# Antibody variants against a Methanoculleus FeoA family protein

Target, a FeoA family protein from Methanoculleus: MQLTDLFPNERARVVAIEGGQCLCQHLALRGLAGGCTLTALSGRFGPVVVRISDETLVLGRGMARKIQVRKV

Starting antibody Fv, with heavy and light chains each numbered sequentially: VH: QVQLVQSGAEVKKPGASVKVSCKASGYDETDNISHWVRQAPGQGLEWMGWINVEYGITNYAQKVQGRVTMTADTSTSTAYMDLRSLRSDDTAVYYCARPERRSPSAVWGQGTTVTVSS VL: DIVMTQTPLSLSVTPGQPASISCKSSQSFTDSDGENELYWYLQKPGQPPQLLIYELSKRASGVPDRFSGSGSGTDFTLKISRVEAEDVGIYYCMQYLSAHITFGQGTKVEIK

Predicted complex (target, then binder):
Amino acid sequence: MQLTDLFPNERARVVAIEGGQCLCQHLALRGLAGGCTLTALSGRFGPVVVRISDETLVLGRGMARKIQVRKV
Amino acid sequence: QVQLVQSGAEVKKPGASVKVSCKASGYDETDNISHWVRQAPGQGLEWMGWINVEYGITNYAQKVQGRVTMTADTSTSTAYMDLRSLRSDDTAVYYCARPERRSPSAVWGQGTTVTVSS
Amino acid sequence: DIVMTQTPLSLSVTPGQPASISCKSSQSFTDSDGENELYWYLQKPGQPPQLLIYELSKRASGVPDRFSGSGSGTDFTLKISRVEAEDVGIYYCMQYLSAHITFGQGTKVEIK
Repeated sequence: MQLTDLFPNERARVVAIEGGQCLCQHLALRGLAGGCTLTALSGRFGPVVVRISDETLVLGRGMARKIQVRKV
Repeated sequence: QVQLVQSGAEVKKPGASVKVSCKASGYDETDNISHWVRQAPGQGLEWMGWINVEYGITNYAQKVQGRVTMTADTSTSTAYMDLRSLRSDDTAVYYCARPERRSPSAVWGQGTTVTVSS
Repeated sequence: DIVMTQTPLSLSVTPGQPASISCKSSQSFTDSDGENELYWYLQKPGQPPQLLIYELSKRASGVPDRFSGSGSGTDFTLKISRVEAEDVGIYYCMQYLSAHITFGQGTKVEIK
């Protein structure tokens, strides 16, 4: 499922990032990489906000659609 | 059903600040994001930013970055938008809006008129 | 920020005739399924905005099928197949593609 599909307070693990090495590296510098666990802080409709460890990451929906997750 | 009730109209002088409130009442089926959107007289919609009212996380539009602060009080279910260093072109109706959790729609407040004049 | 430019800014339509509103973005939406982050709102006189079209072409609940959205890349269109008196107001396109939401300038639709 896409990161944009999560409801508030749902936890998920990042399975894949679809967008090439440049995007993966940019997200990894912000703590978002394959295998990481995140919590959605926003709804399905609108900008995407996630928490990874103690860090908050705000994403546009275009970038967030490229991130595949599995609920945990 | 949630209703968003905003504070009353304000008249301010240039250089002052204004704090608009937005209280959520009733059964809250919205997500935790509260948007702020303004509309100057005879003009279009301008998104100002949002706050996650549960965690206090904010995201501001570039045009108002540095002049706006959004806060929330979870004990009263109220979101606030504080705009500083007011100018005449800040004269607008200010709306809060909360996206629904299960639908692409949003619940909108009634709007708050802020007039900035000498 | 992504700039959304609407044309025309004003449109006067005979009842029962079609209307078409263009929305152009400063950045392409063709990366992935990004076109789904294009939305249309209607603001009727004295009311807050209401959602018409979400995810490029999907009608919101209660929106008549005379409204349709389409587009790709930088070019997006809202069509009203037959304008009715209740359709009067200001129409806005909006993007959720980036973290900073932006609206078009609005298109005022009137009945002549």

All structures and binding outcomes described here come from prediction, and none from measurement.

## Design 1. Heavy R102Y and light L97H

Together, heavy R102Y and light L97H are predicted to stabilize the complex relative to the starting design. In CDR-H3, tyrosine lies against target F7 as arginine did, and an aromatic ring may suit that phenylalanine better than a flexible, charged chain. In CDR-L3, histidine keeps the packing and backbone hydrogen bond with target G62 but loses the backbone bond to target R61. Neither change can be credited alone, and both are carried forward.

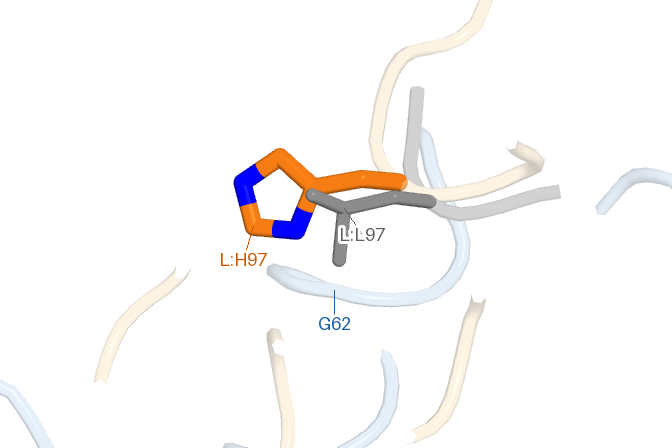
Light L97H beside target G62, with the old side chain in gray, the new one in orange and the target in blue. The close-ups each come from a single predicted structure, whose polar contacts are dashed; the text goes by what most predictions agree on, which may be fewer bonds.

## Design 2. Light A99V

The model suggests that light A99V raises affinity above that of the best design so far. Alanine at this CDR-L3 position only grazes target V58, L59 and G60, whereas valine rests against target V58 and L59. Its extra methyl groups probably fill space beside this hydrophobic stretch of strand. Although heavy H35 loses contact with target P47, the change is kept.

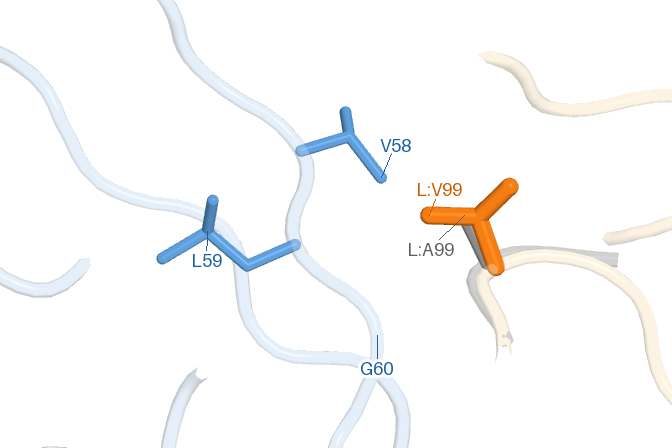
Light A99V with target V58, L59 and G60.

## Design 3. Heavy N52F and heavy I57L

With heavy N52F and I57L, both in CDR-H2, affinity is expected to increase. Heavy position 52 trades a hydrogen bond to the backbone of target L41 for packing against target L41 and V49, while heavy position 57 shifts from target T56 to V58. Elsewhere, heavy P99 and R101 gain contact with target F45 and P8, respectively, and heavy N32 and Y55 lose hydrogen bonds. Covering nonpolar surface plausibly outweighs the lost polar contacts, although the share of each change is unknown. Both join the best design so far.

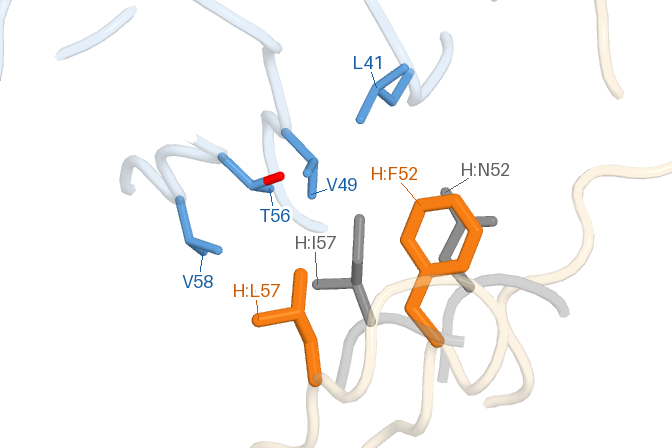
Heavy I57L and N52F with target L41, V49, T56 and V58.

## Design 4. Heavy Y102E

Heavy Y102E destabilizes the modelled complex. Glutamate still reaches target F7 from CDR-H3, so the contacts alone do not explain the decline. A likely reason is that a carboxylate is costly to shield from water beside a nonpolar ring, whereas tyrosine offers a broad aromatic surface. Tyrosine stays.

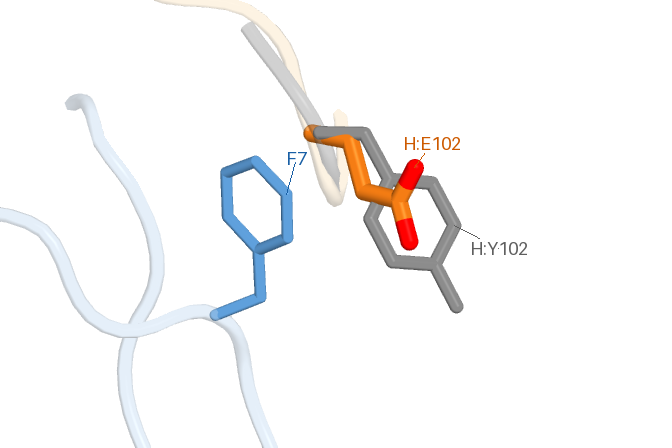
Heavy Y102E beside target F7.

## Design 5. Heavy Y102T and light S98T

The model suggests that heavy Y102T with light S98T leaves affinity lower than before. The short threonine at heavy position 102 only brushes target F7 and R44, giving up the packing that tyrosine provides. Light position 98, in CDR-L3, remains at the fringe near target G60. Reduced contact with target F7 is the likelier cause, and neither change is kept.

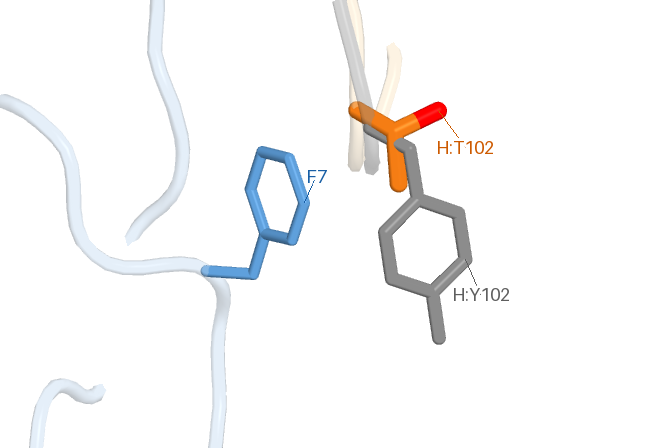
Heavy Y102T beside target F7.

## Design 6. Heavy Y102P and heavy P104T

With heavy Y102P and P104T, predicted affinity falls sharply. Beforehand, heavy Y102 lies against target F7 and heavy P104 skims target R44 and F45. The variant cannot be placed reliably on the target, so its contacts are unknown. Removing the aromatic ring while relocating a proline may disturb both the surface and the shape of CDR-H3. The pair is discarded.

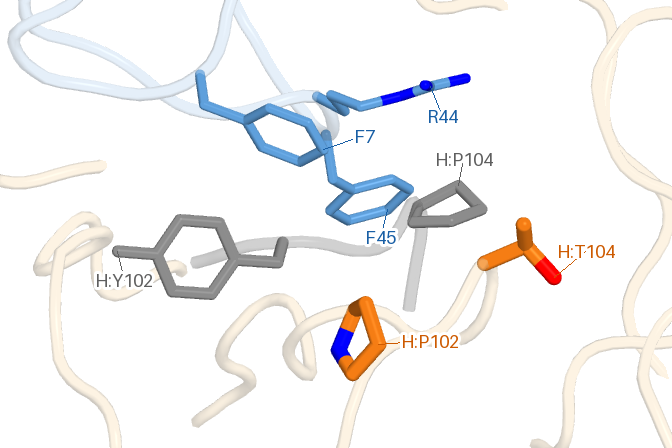
Heavy Y102P and P104T with target F7, R44 and F45.

## Design 7. Heavy P104E and light Y96I

Heavy P104E with light Y96I is predicted to destabilize the complex greatly. The new glutamate packs against target R44 and forms a salt bridge with it. In CDR-L3, however, tyrosine spans target F45, G46, P47 and R61, and isoleucine retains only G46. Neighboring light H97 also loses its backbone hydrogen bond to target G62. The salt bridge apparently cannot make up for the missing ring, though losing the proline may itself be costly. Neither change is adopted.

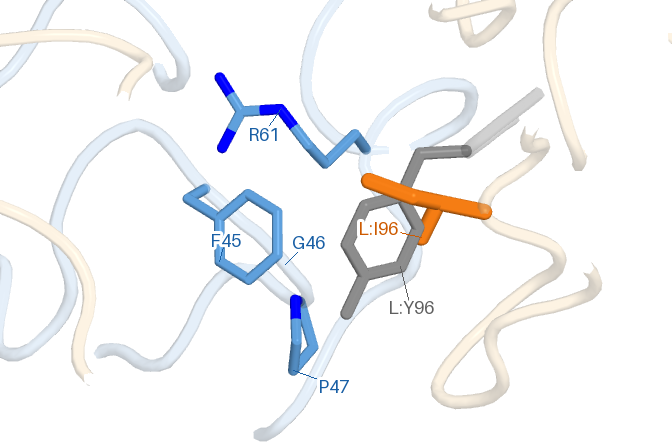
Light Y96I with target F45, G46, P47 and R61.

## Design 8. Light E37Q

According to the model, light E37Q lowers affinity. This CDR-L1 glutamate lies against the helical target residues R61 and R65 and forms salt bridges with them. Glutamine has similar reach and still touches and hydrogen-bonds to target R61, but the salt bridges disappear, as does that between light E55 and target R65. The near match in shape suggests that charge matters here, and glutamate is retained.

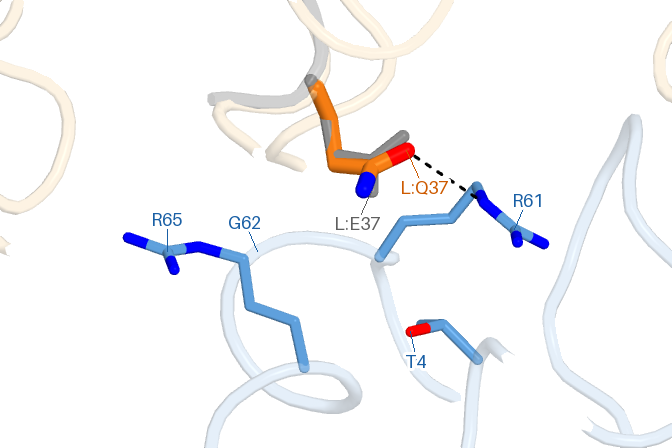
Light E37Q with target T4, R61, G62 and R65.

## Design 9. Light E37D

With light E37D, affinity is expected to decrease steeply. Aspartate preserves the charge and the salt bridge to target R65, but loses the bridge to target R61 and the packing against these arginines. Light E55 again parts from target R65. Since aspartate is a methylene shorter and fares worse than glutamine, reach appears at least as important as charge. The best design so far keeps glutamate.

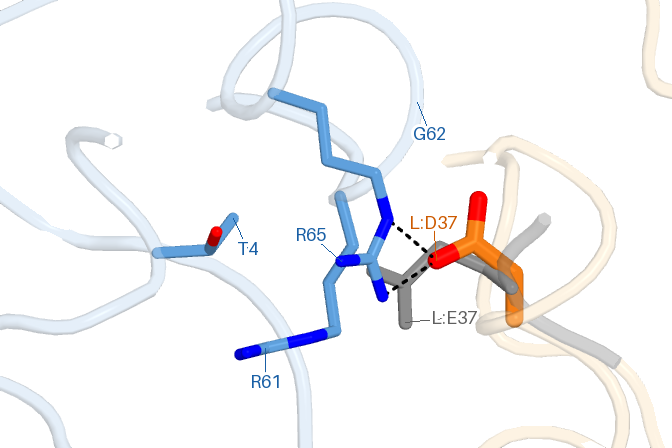
Light E37D with target T4, R61, G62 and R65.

## Design 10. Heavy L57V and light I101V

Heavy L57V with light I101V strongly destabilizes the computed complex. Valine at heavy position 57 contacts target T56 instead of V58, as the original isoleucine did, so these beta-branched residues may be less able than leucine to reach the more hydrophobic partner. In CDR-L3, shortening light I101 removes a faint contact with target F45. These modest shifts do not fully explain so large a decline, and both changes are dropped.

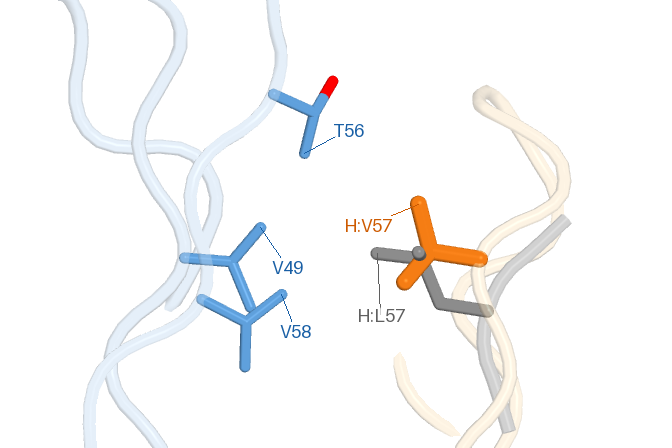
Heavy L57V with target V49, T56 and V58.

## Design 11. Heavy Y102R and heavy P104L

The model suggests that heavy Y102R with P104L leaves affinity far lower than before. The restored arginine still meets target F7, and leucine sits more closely against target R44 and F45 than proline does, so lost contact is not the explanation. Proline may instead hold CDR-H3 in a useful shape, while arginine may be a poorer partner for the target's ring. Neither change is carried forward.

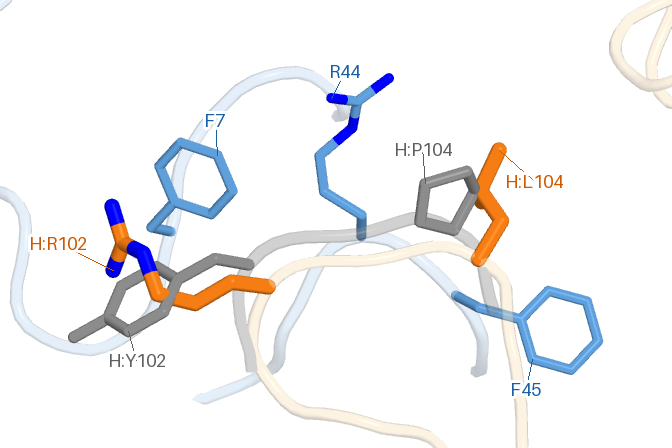
Heavy P104L and Y102R with target F7, R44 and F45.

## Design 12. Light E35K

With light E35K, predicted affinity stays about where it was. The CDR-L1 glutamate forms a salt bridge with target R65, which lysine scarcely contacts. Even charge reversal thus costs little, perhaps because light D31, E37 and E55 already pair with that arginine. With no clear gain, the change is not kept.

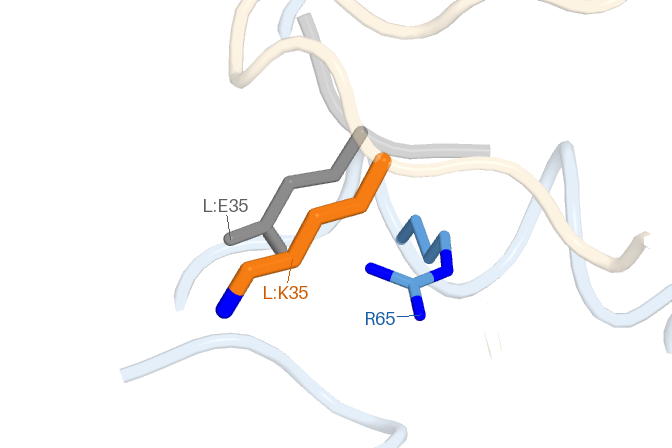
Light E35K beside target R65.

## Design 13. Heavy Y55W and heavy S103D

Heavy Y55W with S103D is predicted to destabilize the complex. In CDR-H2, tryptophan rests on target L41 as tyrosine does, finding no new partner for its bulk. In CDR-H3, aspartate only grazes target F45 and forms no salt bridge with nearby target R44. Some packing is gained elsewhere, but heavy D31 loses its hydrogen bond to target G43 and heavy P99 leaves target F45. These indirect losses may contribute, and the pair is set aside.

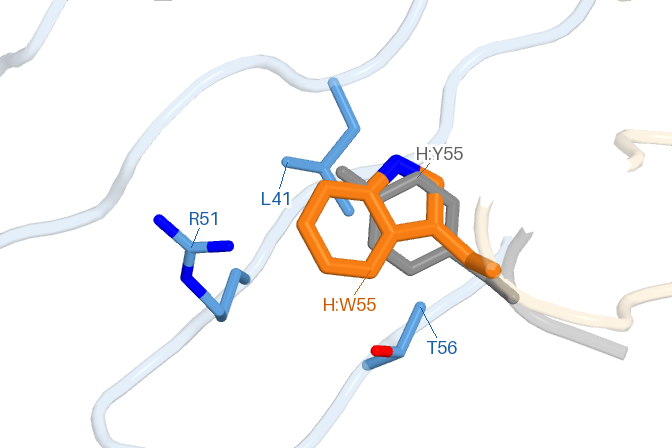
Heavy Y55W with target L41, R51 and T56.

## Design 14. Light E35D and light S98R

The model indicates that light E35D with S98R reduces affinity. Aspartate maintains the salt bridge to target R65, and arginine, like serine, hardly touches target G60. The contacts offer no clear explanation, although added positive charge near the target's basic helix could be unfavorable. The best design so far is unchanged.

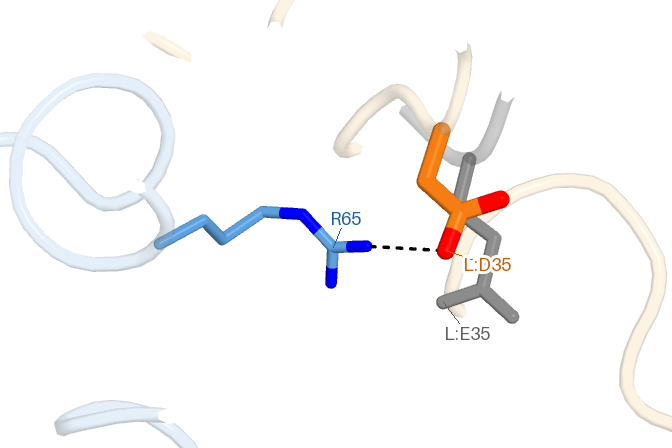
Light E35D beside target R65.

## Design 15. Heavy Y55R and light N36H

With heavy Y55R and light N36H, affinity is expected to decrease. Arginine gives up the packing against target L41 and, while hydrogen-bonding to target T56, brings its charge close to target R51. Light position 36, in CDR-L1, stays in marginal contact with target R65. Repulsion and lost nonpolar contact at heavy position 55 are plausible causes, and neither change is retained.

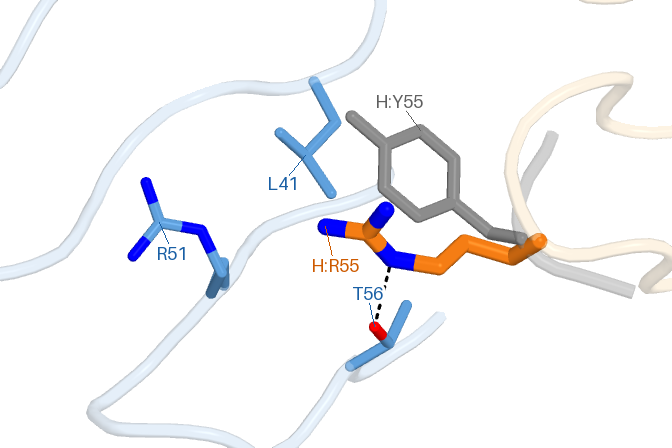
Heavy Y55R with target L41, R51 and T56.

## Design 16. Heavy I33W and light E35W

Heavy I33W with light E35W greatly destabilizes the modelled complex. In CDR-H1, tryptophan keeps isoleucine's contact with target P47 and extends to target S42 and V49. Light W35 replaces the salt bridge to target R65 with packing, and light D33 loses its hydrogen bond to target Q2. Because light position 35 tolerates lysine, the missing salt bridge is an unlikely cause, and the bulk of either tryptophan may be responsible. Both changes are rejected.

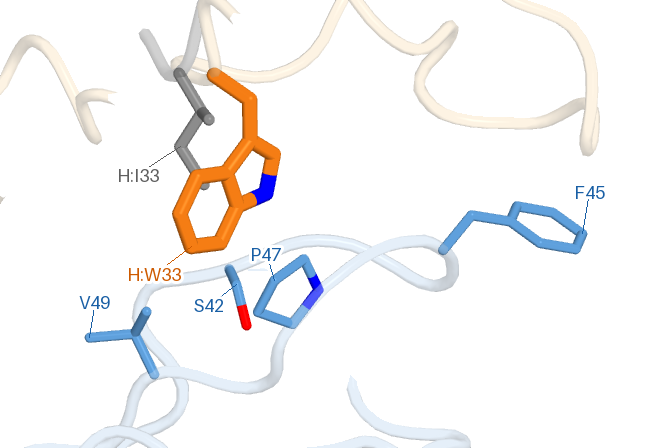
Heavy I33W with target S42, F45, P47 and V49.

## The final design and what the target favors

Design 3 is the best overall, carrying heavy N52F, I57L and R102Y with light L97H and A99V. It is predicted to bind far better than the starting antibody, with moderate confidence in the modelled interface.

Final sequence: VH: QVQLVQSGAEVKKPGASVKVSCKASGYDETDNISHWVRQAPGQGLEWMGWIFVEYGLTNYAQKVQGRVTMTADTSTSTAYMDLRSLRSDDTAVYYCARPERYSPSAVWGQGTTVTVSS VL: DIVMTQTPLSLSVTPGQPASISCKSSQSFTDSDGENELYWYLQKPGQPPQLLIYELSKRASGVPDRFSGSGSGTDFTLKISRVEAEDVGIYYCMQYHSVHITFGQGTKVEIK

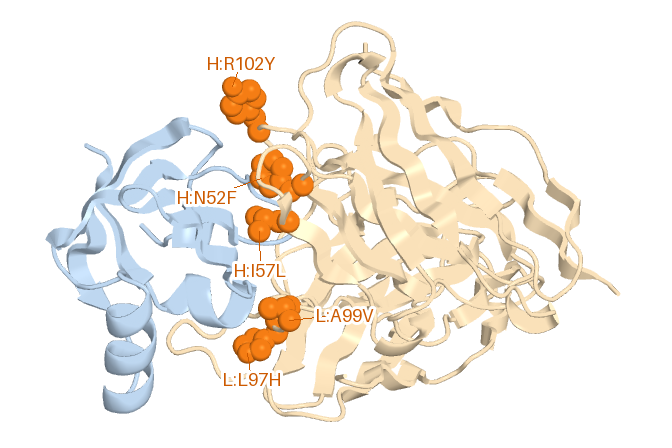
The final complex, with the target in pale blue, the binder in pale orange and side chains that differ from the start as orange spheres.

The predictions favor aromatic and aliphatic side chains over the target's nonpolar surface. Heavy Y102 meets target F7, light Y96 spans target F45 to P47 and R61, and heavy I33 and W50 rest on target P47. Heavy F52, Y55 and L57 together cover target L41, V49 and V58. Many of these preferences rest on paired changes. Valine at light position 99 helps on its own, although its packing is not consistently present in later models.

At the target's basic helix, the predictions favor glutamate at light position 37, with both the charge and the length to engage target R61 and R65. The salt bridge from light position 35 appears dispensable.

They disfavor small or charged replacements for heavy Y102, a shorter or neutral residue at light position 37 and, less certainly, positive charge near target R51, loss of the light Y96 ring, replacement of heavy P104 and added tryptophan bulk. Extra contacts alone do not ensure higher predicted affinity, which appears to depend on matching each side chain's size and chemistry to its site.